Researcher: The target is a bacterial HTH marR-type domain-containing protein: MNDTIDINENEWRLLQAVESGEASSQRKLAGHLDISLGMVNLCLRRLIKKGYIKTHGLNKRKVKYLLTPKGFTEKMKKTYHYTQKTISELSRIKSNIQNEICAQYLAGQRDFVIAGSGELADLTEIAIKNLKYGDILYKRKEEGSADVLIVAGEKFPLLDIVSKS

The starting minibinder is: SFLELLEFNKSRNISIKDTLEMWLELLLNGELSEYKDIYTPEELREIIAEIQELIDALDETIDKQEEVIDKFKKAKKKKQ

In silico complex, binder last:
Amino acid sequence: MNDTIDINENEWRLLQAVESGEASSQRKLAGHLDISLGMVNLCLRRLIKKGYIKTHGLNKRKVKYLLTPKGFTEKMKKTYHYTQKTISELSRIKSNIQNEICAQYLAGQRDFVIAGSGELADLTEIAIKNLKYGDILYKRKEEGSADVLIVAGEKFPLLDIVSKS
Amino acid sequence: SFLELLEFNKSRNISIKDTLEMWLELLLNGELSEYKDIYTPEELREIIAEIQELIDALDETIDKQEEVIDKFKKAKKKKQ
Repeated sequence: MNDTIDINENEWRLLQAVESGEASSQRKLAGHLDISLGMVNLCLRRLIKKGYIKTHGLNKRKVKYLLTPKGFTEKMKKTYHYTQKTISELSRIKSNIQNEICAQYLAGQRDFVIAGSGELADLTEIAIKNLKYGDILYKRKEEGSADVLIVAGEKFPLLDIVSKS
Repeated sequence: SFLELLEFNKSRNISIKDTLEMWLELLLNGELSEYKDIYTPEELREIIAEIQELIDALDETIDKQEEVIDKFKKAKKKKQ
């Protein structure tokens, strides 16, 4: 499969608008996508040149834009890459949590408390289980709205842990 | 919620795959005649191959998404 994405964000959004049939004019496209009329014109010209959109002129006042099979394939390829980003982000979040747990483990800590009922607390429990350290003890505490990891009495907000780069 | 976002992304991938399979069937059956003038037989073959590769990649991705979603569901169940 070709990894190269041939279209940018505005072009991708424009292909989606053309496919849905919501765009009857460049002005309506500009309003729908919240970009300038000049930008819409430029994007359409590029997409037509690339063979991703073809025009169907019925009369002087109406031009219909149609997505070609090649254009559809490029749109789907970029949509798939966005979906892959979501999976990669999940892996990154899990890794950040595991790195913090591993750092605490190397510092001698064995007892962890996962406080909170949110998704980050659930992720942290999965992350600890996946590390398979046989001497780690953890427990869940249902508490307010914030998800935190507690180790040696110190609170580490999980949102801060997963936000590390 | 995070689990709802994961389910939505999987559902979107399934929809993409279903649409690609429909396009692949129409291309193979020659039912997209309005596009035959645009492409040579070799170009059409290349487009079909690219669609099939993307369908295969989506199959793999959907399987991985199901596995991840199942792990989150198991983690949310309270265990003694």

Modeller: All structures and effects on binding here are computed predictions, not measurements.

Researcher: What does L20T do in the binder's first helix?

Modeller: It is expected to help greatly. The starting design has no reliable placement on the target, whereas this candidate settles with T20 against target F72. The smaller side chain may fit better beside that ring. This becomes the baseline.

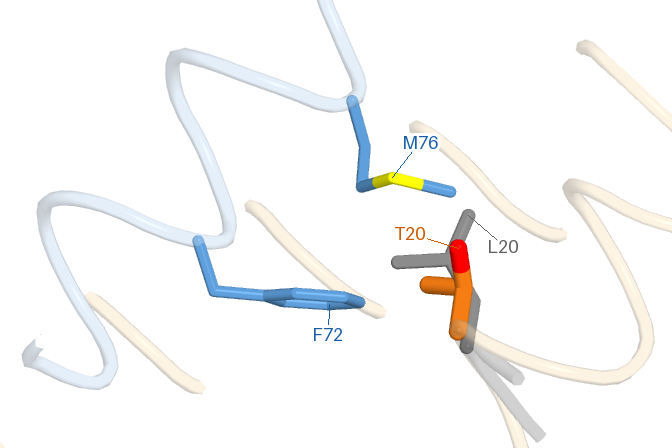
L20T beside target F72 and M76, with the old side chain gray, the new one orange and target residues blue. Each close-up shows one of several predicted models, with close polar atoms joined by dashes; only those that persist from model to model count as bonds in the text.

Researcher: And K79Y, in the third helix?

Modeller: That is expected to hurt badly. Binder K79 only grazes target E125 and R140, yet with tyrosine the binder has no dependable docking position. Such light contacts don't explain so large an effect. We keep lysine.

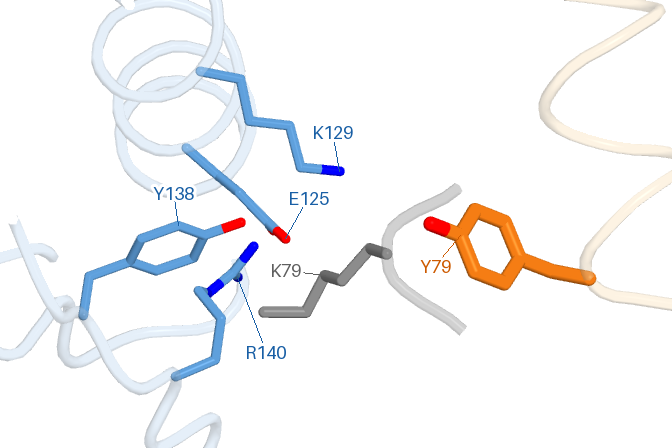
K79Y overlaid on the earlier pose, near target E125 and R140.

Researcher: What about I47Y?

Modeller: It too is expected to hurt greatly. Binder I47 rests against target P69, and the candidate's placement becomes uncertain, perhaps because the ring is too bulky there. Isoleucine stays.

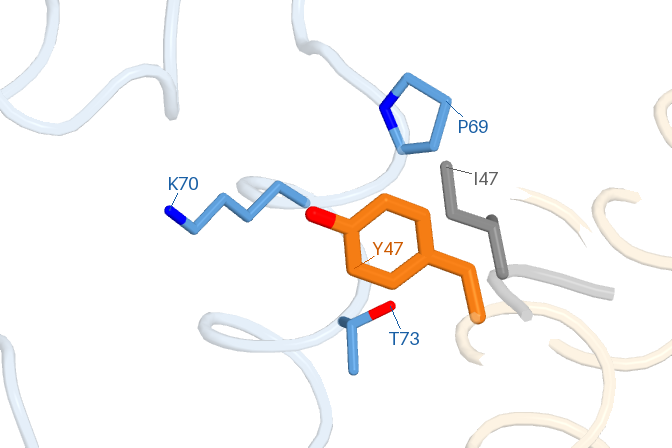
I47Y with target P69, K70 and T73.

Researcher: How do T19R and F72Y fare together?

Modeller: They are expected to help, and both join the baseline. Binder T19 lies against target F72 and M76; arginine instead forms a salt bridge with target E19, despite the like charge of target K75 nearby. Binder residue 72 meets target I126 with either ring, and binder E50 gains contact with target T73. The salt bridge is a plausible cause, but neither edit is tested alone.

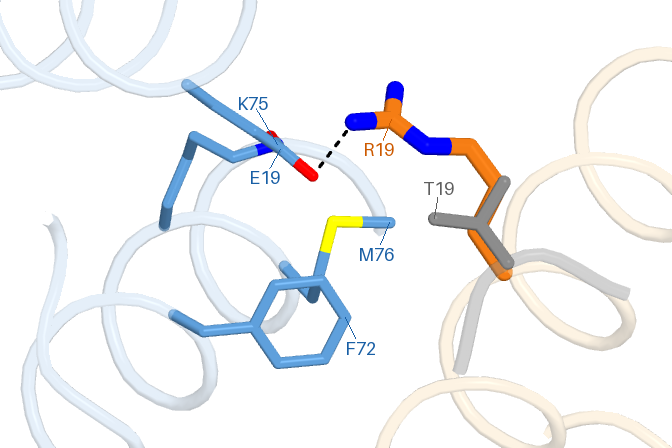
T19R among target E19, F72, K75 and M76.

Researcher: Then R19F, Q65S and K76L?

Modeller: These are expected to hurt, so the baseline stands. F19 exchanges the salt bridge for nonpolar contact with target F72 and M76, while the shorter S65 scarcely reaches target I87. Binder residue 76 has no lasting contact either way. The losses may outweigh a new contact between binder L5 and target L90.

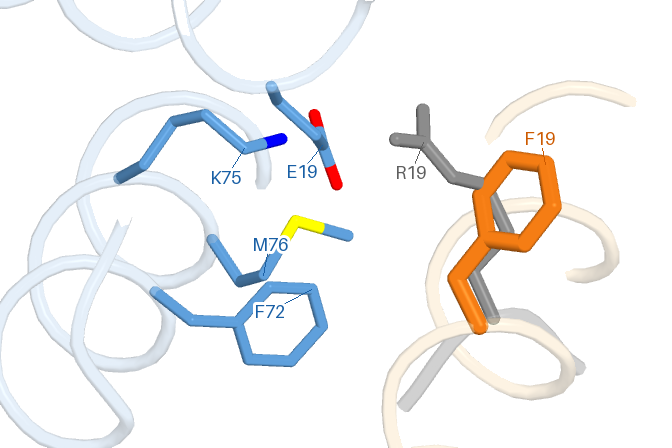
R19F beside target E19, F72, K75 and M76.

Researcher: What happens with R12Y, R19M and Y39M?

Modeller: The combination is expected to hurt and is dropped. Y12 adds target T79 to its contact with T83, but neutral M19 touches target E19 and F72 without pairing charges. In a binder loop, M39 keeps target P69 while losing tyrosine's packing and backbone hydrogen bond with target K70. Either polar loss could matter.

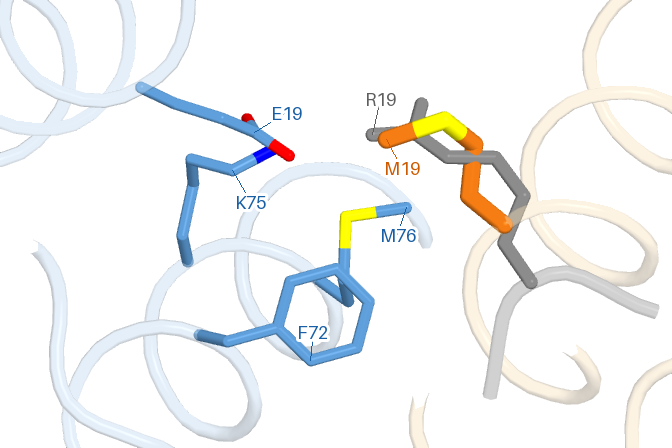
R19M with target E19, F72, K75 and M76.

Researcher: And N13H, T20S and W23F?

Modeller: They are expected to make little difference, and the baseline is unchanged. H13 preserves the hydrogen bond to target T83 and adds target Y80, while binder R19 gains target M76. However, S20 only brushes target F72, and the smaller F23 loses target L67 and T68. Gains and losses may cancel.

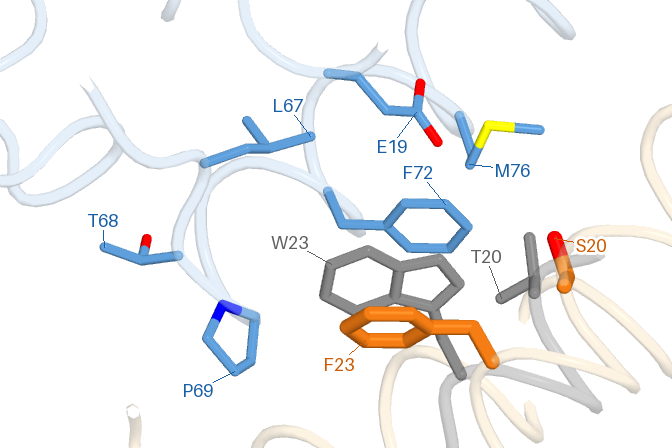
W23F and T20S near target L67, T68, P69 and F72.

Researcher: How about R19K, L27F and K76Q?

Modeller: This candidate is expected to hurt and isn't kept. K19 touches target M76 and stays near positive K75, but loses the bridge to target E19, suggesting that charge alone cannot replace arginine's reach. F27 still meets target P69, and Q76 has no steady partner. The binder also shifts, losing contacts with target K54, L67 and L123, so the blame is hard to assign.

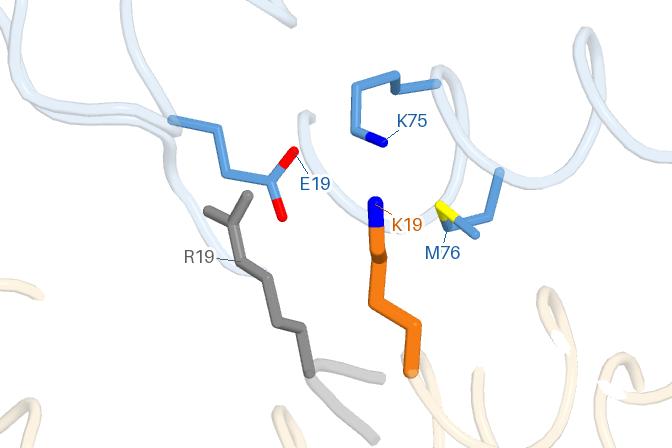
R19K beside target E19, K75 and M76.

Researcher: What do F2V, N9A and T20N do?

Modeller: They are expected to hurt severely, leaving no trustworthy binding arrangement. In the baseline, which we retain, binder F2 lies against target L90, L123 and I126, N9 against target I87, and T20 against target F72. Shrinking two side chains and making the third more polar may weaken packing along the first helix.

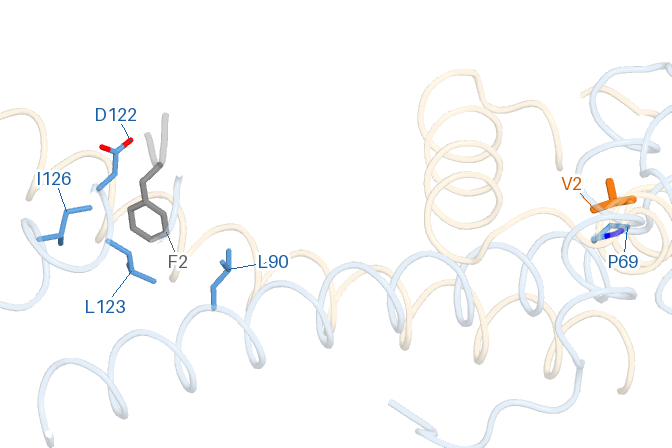
F2V overlaid on the earlier pose, near target L90, L123 and I126.

Researcher: And I16V with E34Q?

Modeller: Both are discarded, because the pair is expected to hurt greatly. Binder I16 sits against target M76 and T79, and E34 makes a backbone hydrogen bond with target K54; the candidate has no clear placement. Lost bulk or charge could contribute, though a backbone bond need not depend on glutamate.

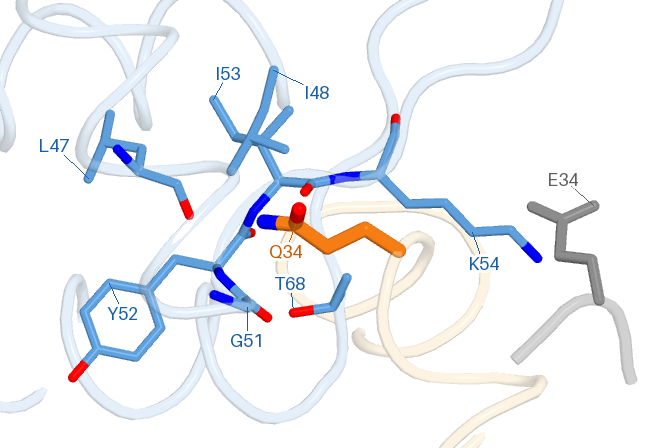
E34Q overlaid on the earlier pose, near target K54 and T68.

Researcher: What about N13T, L58S and K79N?

Modeller: They are expected to hurt badly, and the baseline holds. Docking becomes uncertain, possibly because the edits disturb binder N13's hydrogen bond to target T83 and remove L58's nonpolar contact with target Y80. Binder K79 has no persistent contact to lose in this baseline.

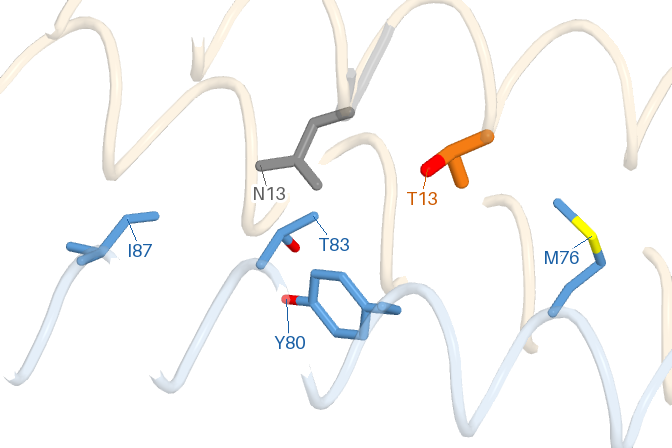
N13T overlaid on the earlier pose, near target Y80 and T83.

Researcher: How does F2I with A75K compare?

Modeller: No real change is expected, so neither is adopted. I2 gives up phenylalanine's contacts with target L90, L123 and I126, and binder K75 loses alanine's faint touch on target K129. The contacts don't explain the tie, although it suggests that F2 is dispensable.

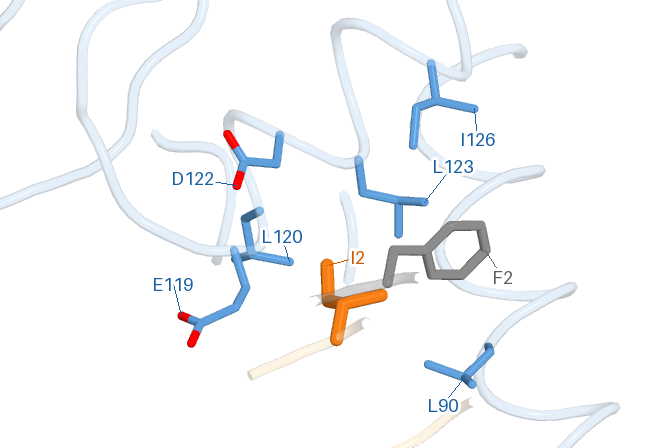
F2I with target L90, L123 and I126.

Researcher: And S1R with L54M?

Modeller: That pair is expected to hurt greatly and is set aside. Binder residue 1 trades a glancing contact with target D122 for one with N130. M54 keeps target M1 and M76 but meets T73 instead of Y80. Binder A57 also loses target Y80, and binder Y35 loses target K54. Reduced packing may outweigh the relief of binder E50 no longer sitting near negative target E74.

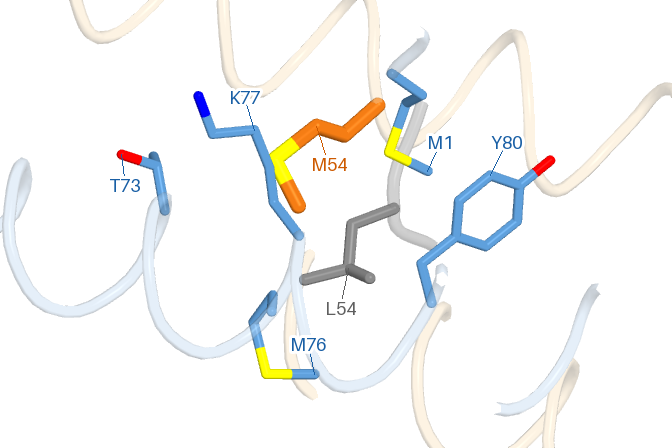
L54M among target M1, T73, M76 and Y80.

Researcher: What follows from F2H, E50K and E53D?

Modeller: They are expected to hurt severely, with no reliable placement, so none carries forward. Binder E50 forms a salt bridge with target K77, and reversing its charge could create repulsion, even with target E74 nearby. But the edits also replace F2's hydrophobic ring and shorten E53, which skims target M1 and N2.

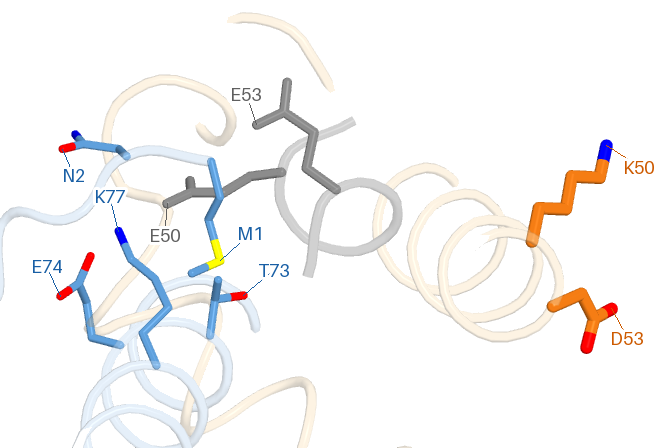
E50K and E53D overlaid on the earlier pose, near target M1, N2, E74 and K77.

Researcher: What about F2L and D37E?

Modeller: These are expected to help and enter the baseline. L2 keeps target L123, exchanges L90 and I126 for E119 and D122, and makes a backbone hydrogen bond with D122. Binder N9 gains packing against target T83 and T86. Binder residue 37 has no stable contact either way, so leucine may be seating the first helix better, though its effect isn't isolated.

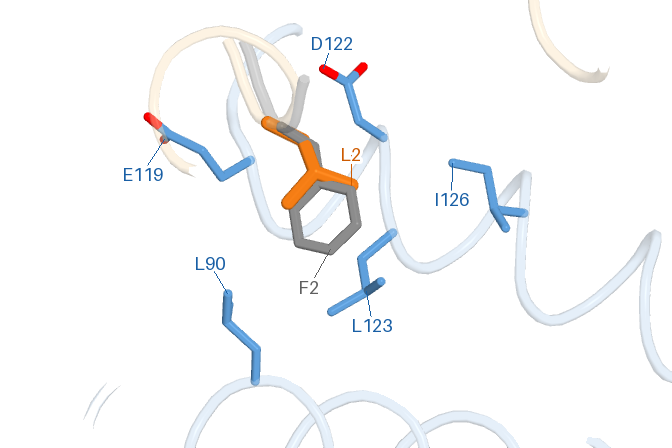
F2L beside target L90, E119, D122, L123 and I126.

Researcher: And Y35Q, E50K and L54K?

Modeller: Together they are expected to hurt greatly; the binder no longer docks convincingly, and the baseline stays. Binder Y35 only brushes target K54, L66 and L67. Likelier causes are reversing the charge that pairs with target K77 and putting a charge where binder L54 nestles among target M1, M76 and Y80.

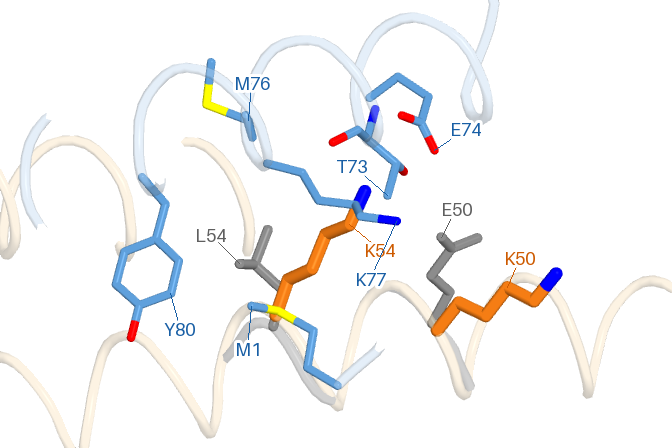
L54K and E50K overlaid on the earlier pose, near target M1, M76, K77 and Y80.

Researcher: How do Y35L, A75I and K76L fare?

Modeller: They are expected to help, and all are kept. L35 now rests against target P69. I75 replaces a backbone hydrogen bond to target K129 with packing against I126 and K129. In the baseline, binder K76 bridges to target E125 but sits near positive R140; leucine instead lies against target D122, E125 and I126. Broader packing may repay the lost polar bonds. K76L makes no steady contact in the earlier candidate containing it, so its role seems to depend on context.

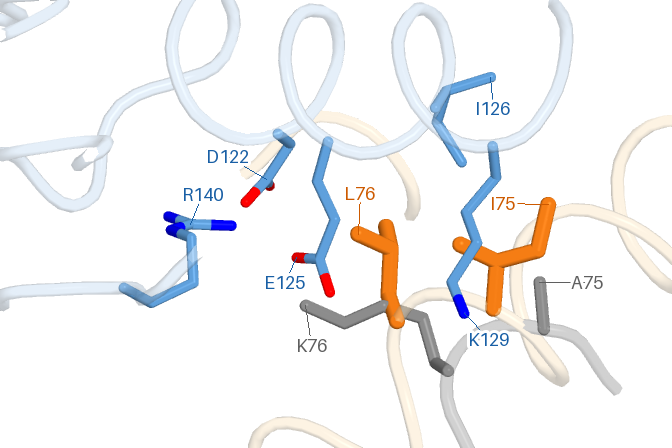
K76L and A75I with target D122, E125, I126, K129 and R140.

Researcher: What do N9Q and R12I do?

Modeller: They are expected to hurt and are left out. Binder N9 hydrogen-bonds to the backbone of target T83 and fits against T83 and T86, whereas the longer glutamine only skims target T86, I87 and L90. I12 retains target T83, but binder N13 loses target Y80. Asparagine's length may suit that backbone bond.

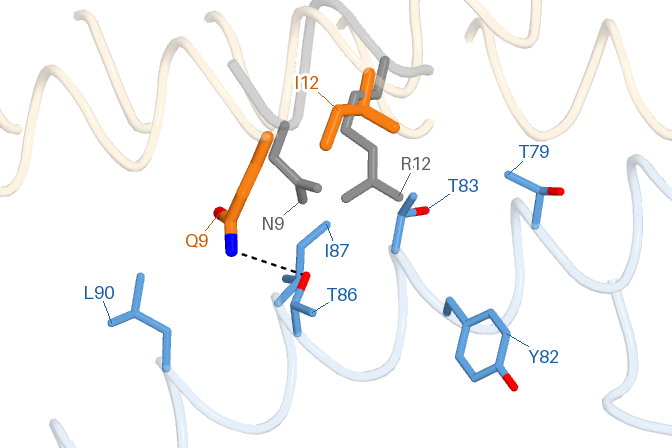
N9Q and R12I near target T83, T86, I87 and L90.

Researcher: Which design is best overall?

Modeller: The one carrying F2L, T19R, L20T, Y35L, D37E, F72Y, A75I and K76L. It is predicted to bind far better than the start, with a confidently modelled interface: SLLELLEFNKSRNISIKDRTEMWLELLLNGELSELKEIYTPEELREIIAEIQELIDALDETIDKQEEVIDKYKKILKKKQ

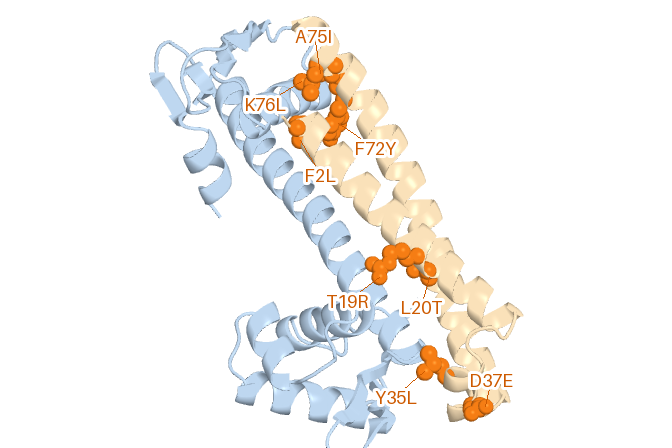
The final complex, with the target pale blue, the binder pale orange and side chains that differ from the start as orange spheres.

Researcher: What does this target want from a binder?

Modeller: Along the binder's first helix, the predictions favor leucine at 2 against target L123, hydrogen-bonding side chains at 9 and 13 for target T83, and isoleucine at 16 against target M76. They also favor arginine at 19 reaching target E19, with compact threonine at 20 and an aromatic ring at 23 against target F72.

Further along, they favor binder Y39 bonding to the backbone of target K70, acidic E50 beside target K77, and leucines at 54 and 58 against target Y80. Hydrophobic side chains suit binder position 35 by target P69, and positions 72, 75 and 76 around target I126.

They disfavor tyrosine at binder positions 47 and 79. Candidates that put lysine at 50 or 54, give up the salt bridge at 19 or thin the packing around target Y80 also fare worse, though those lessons rest on edits made in combination.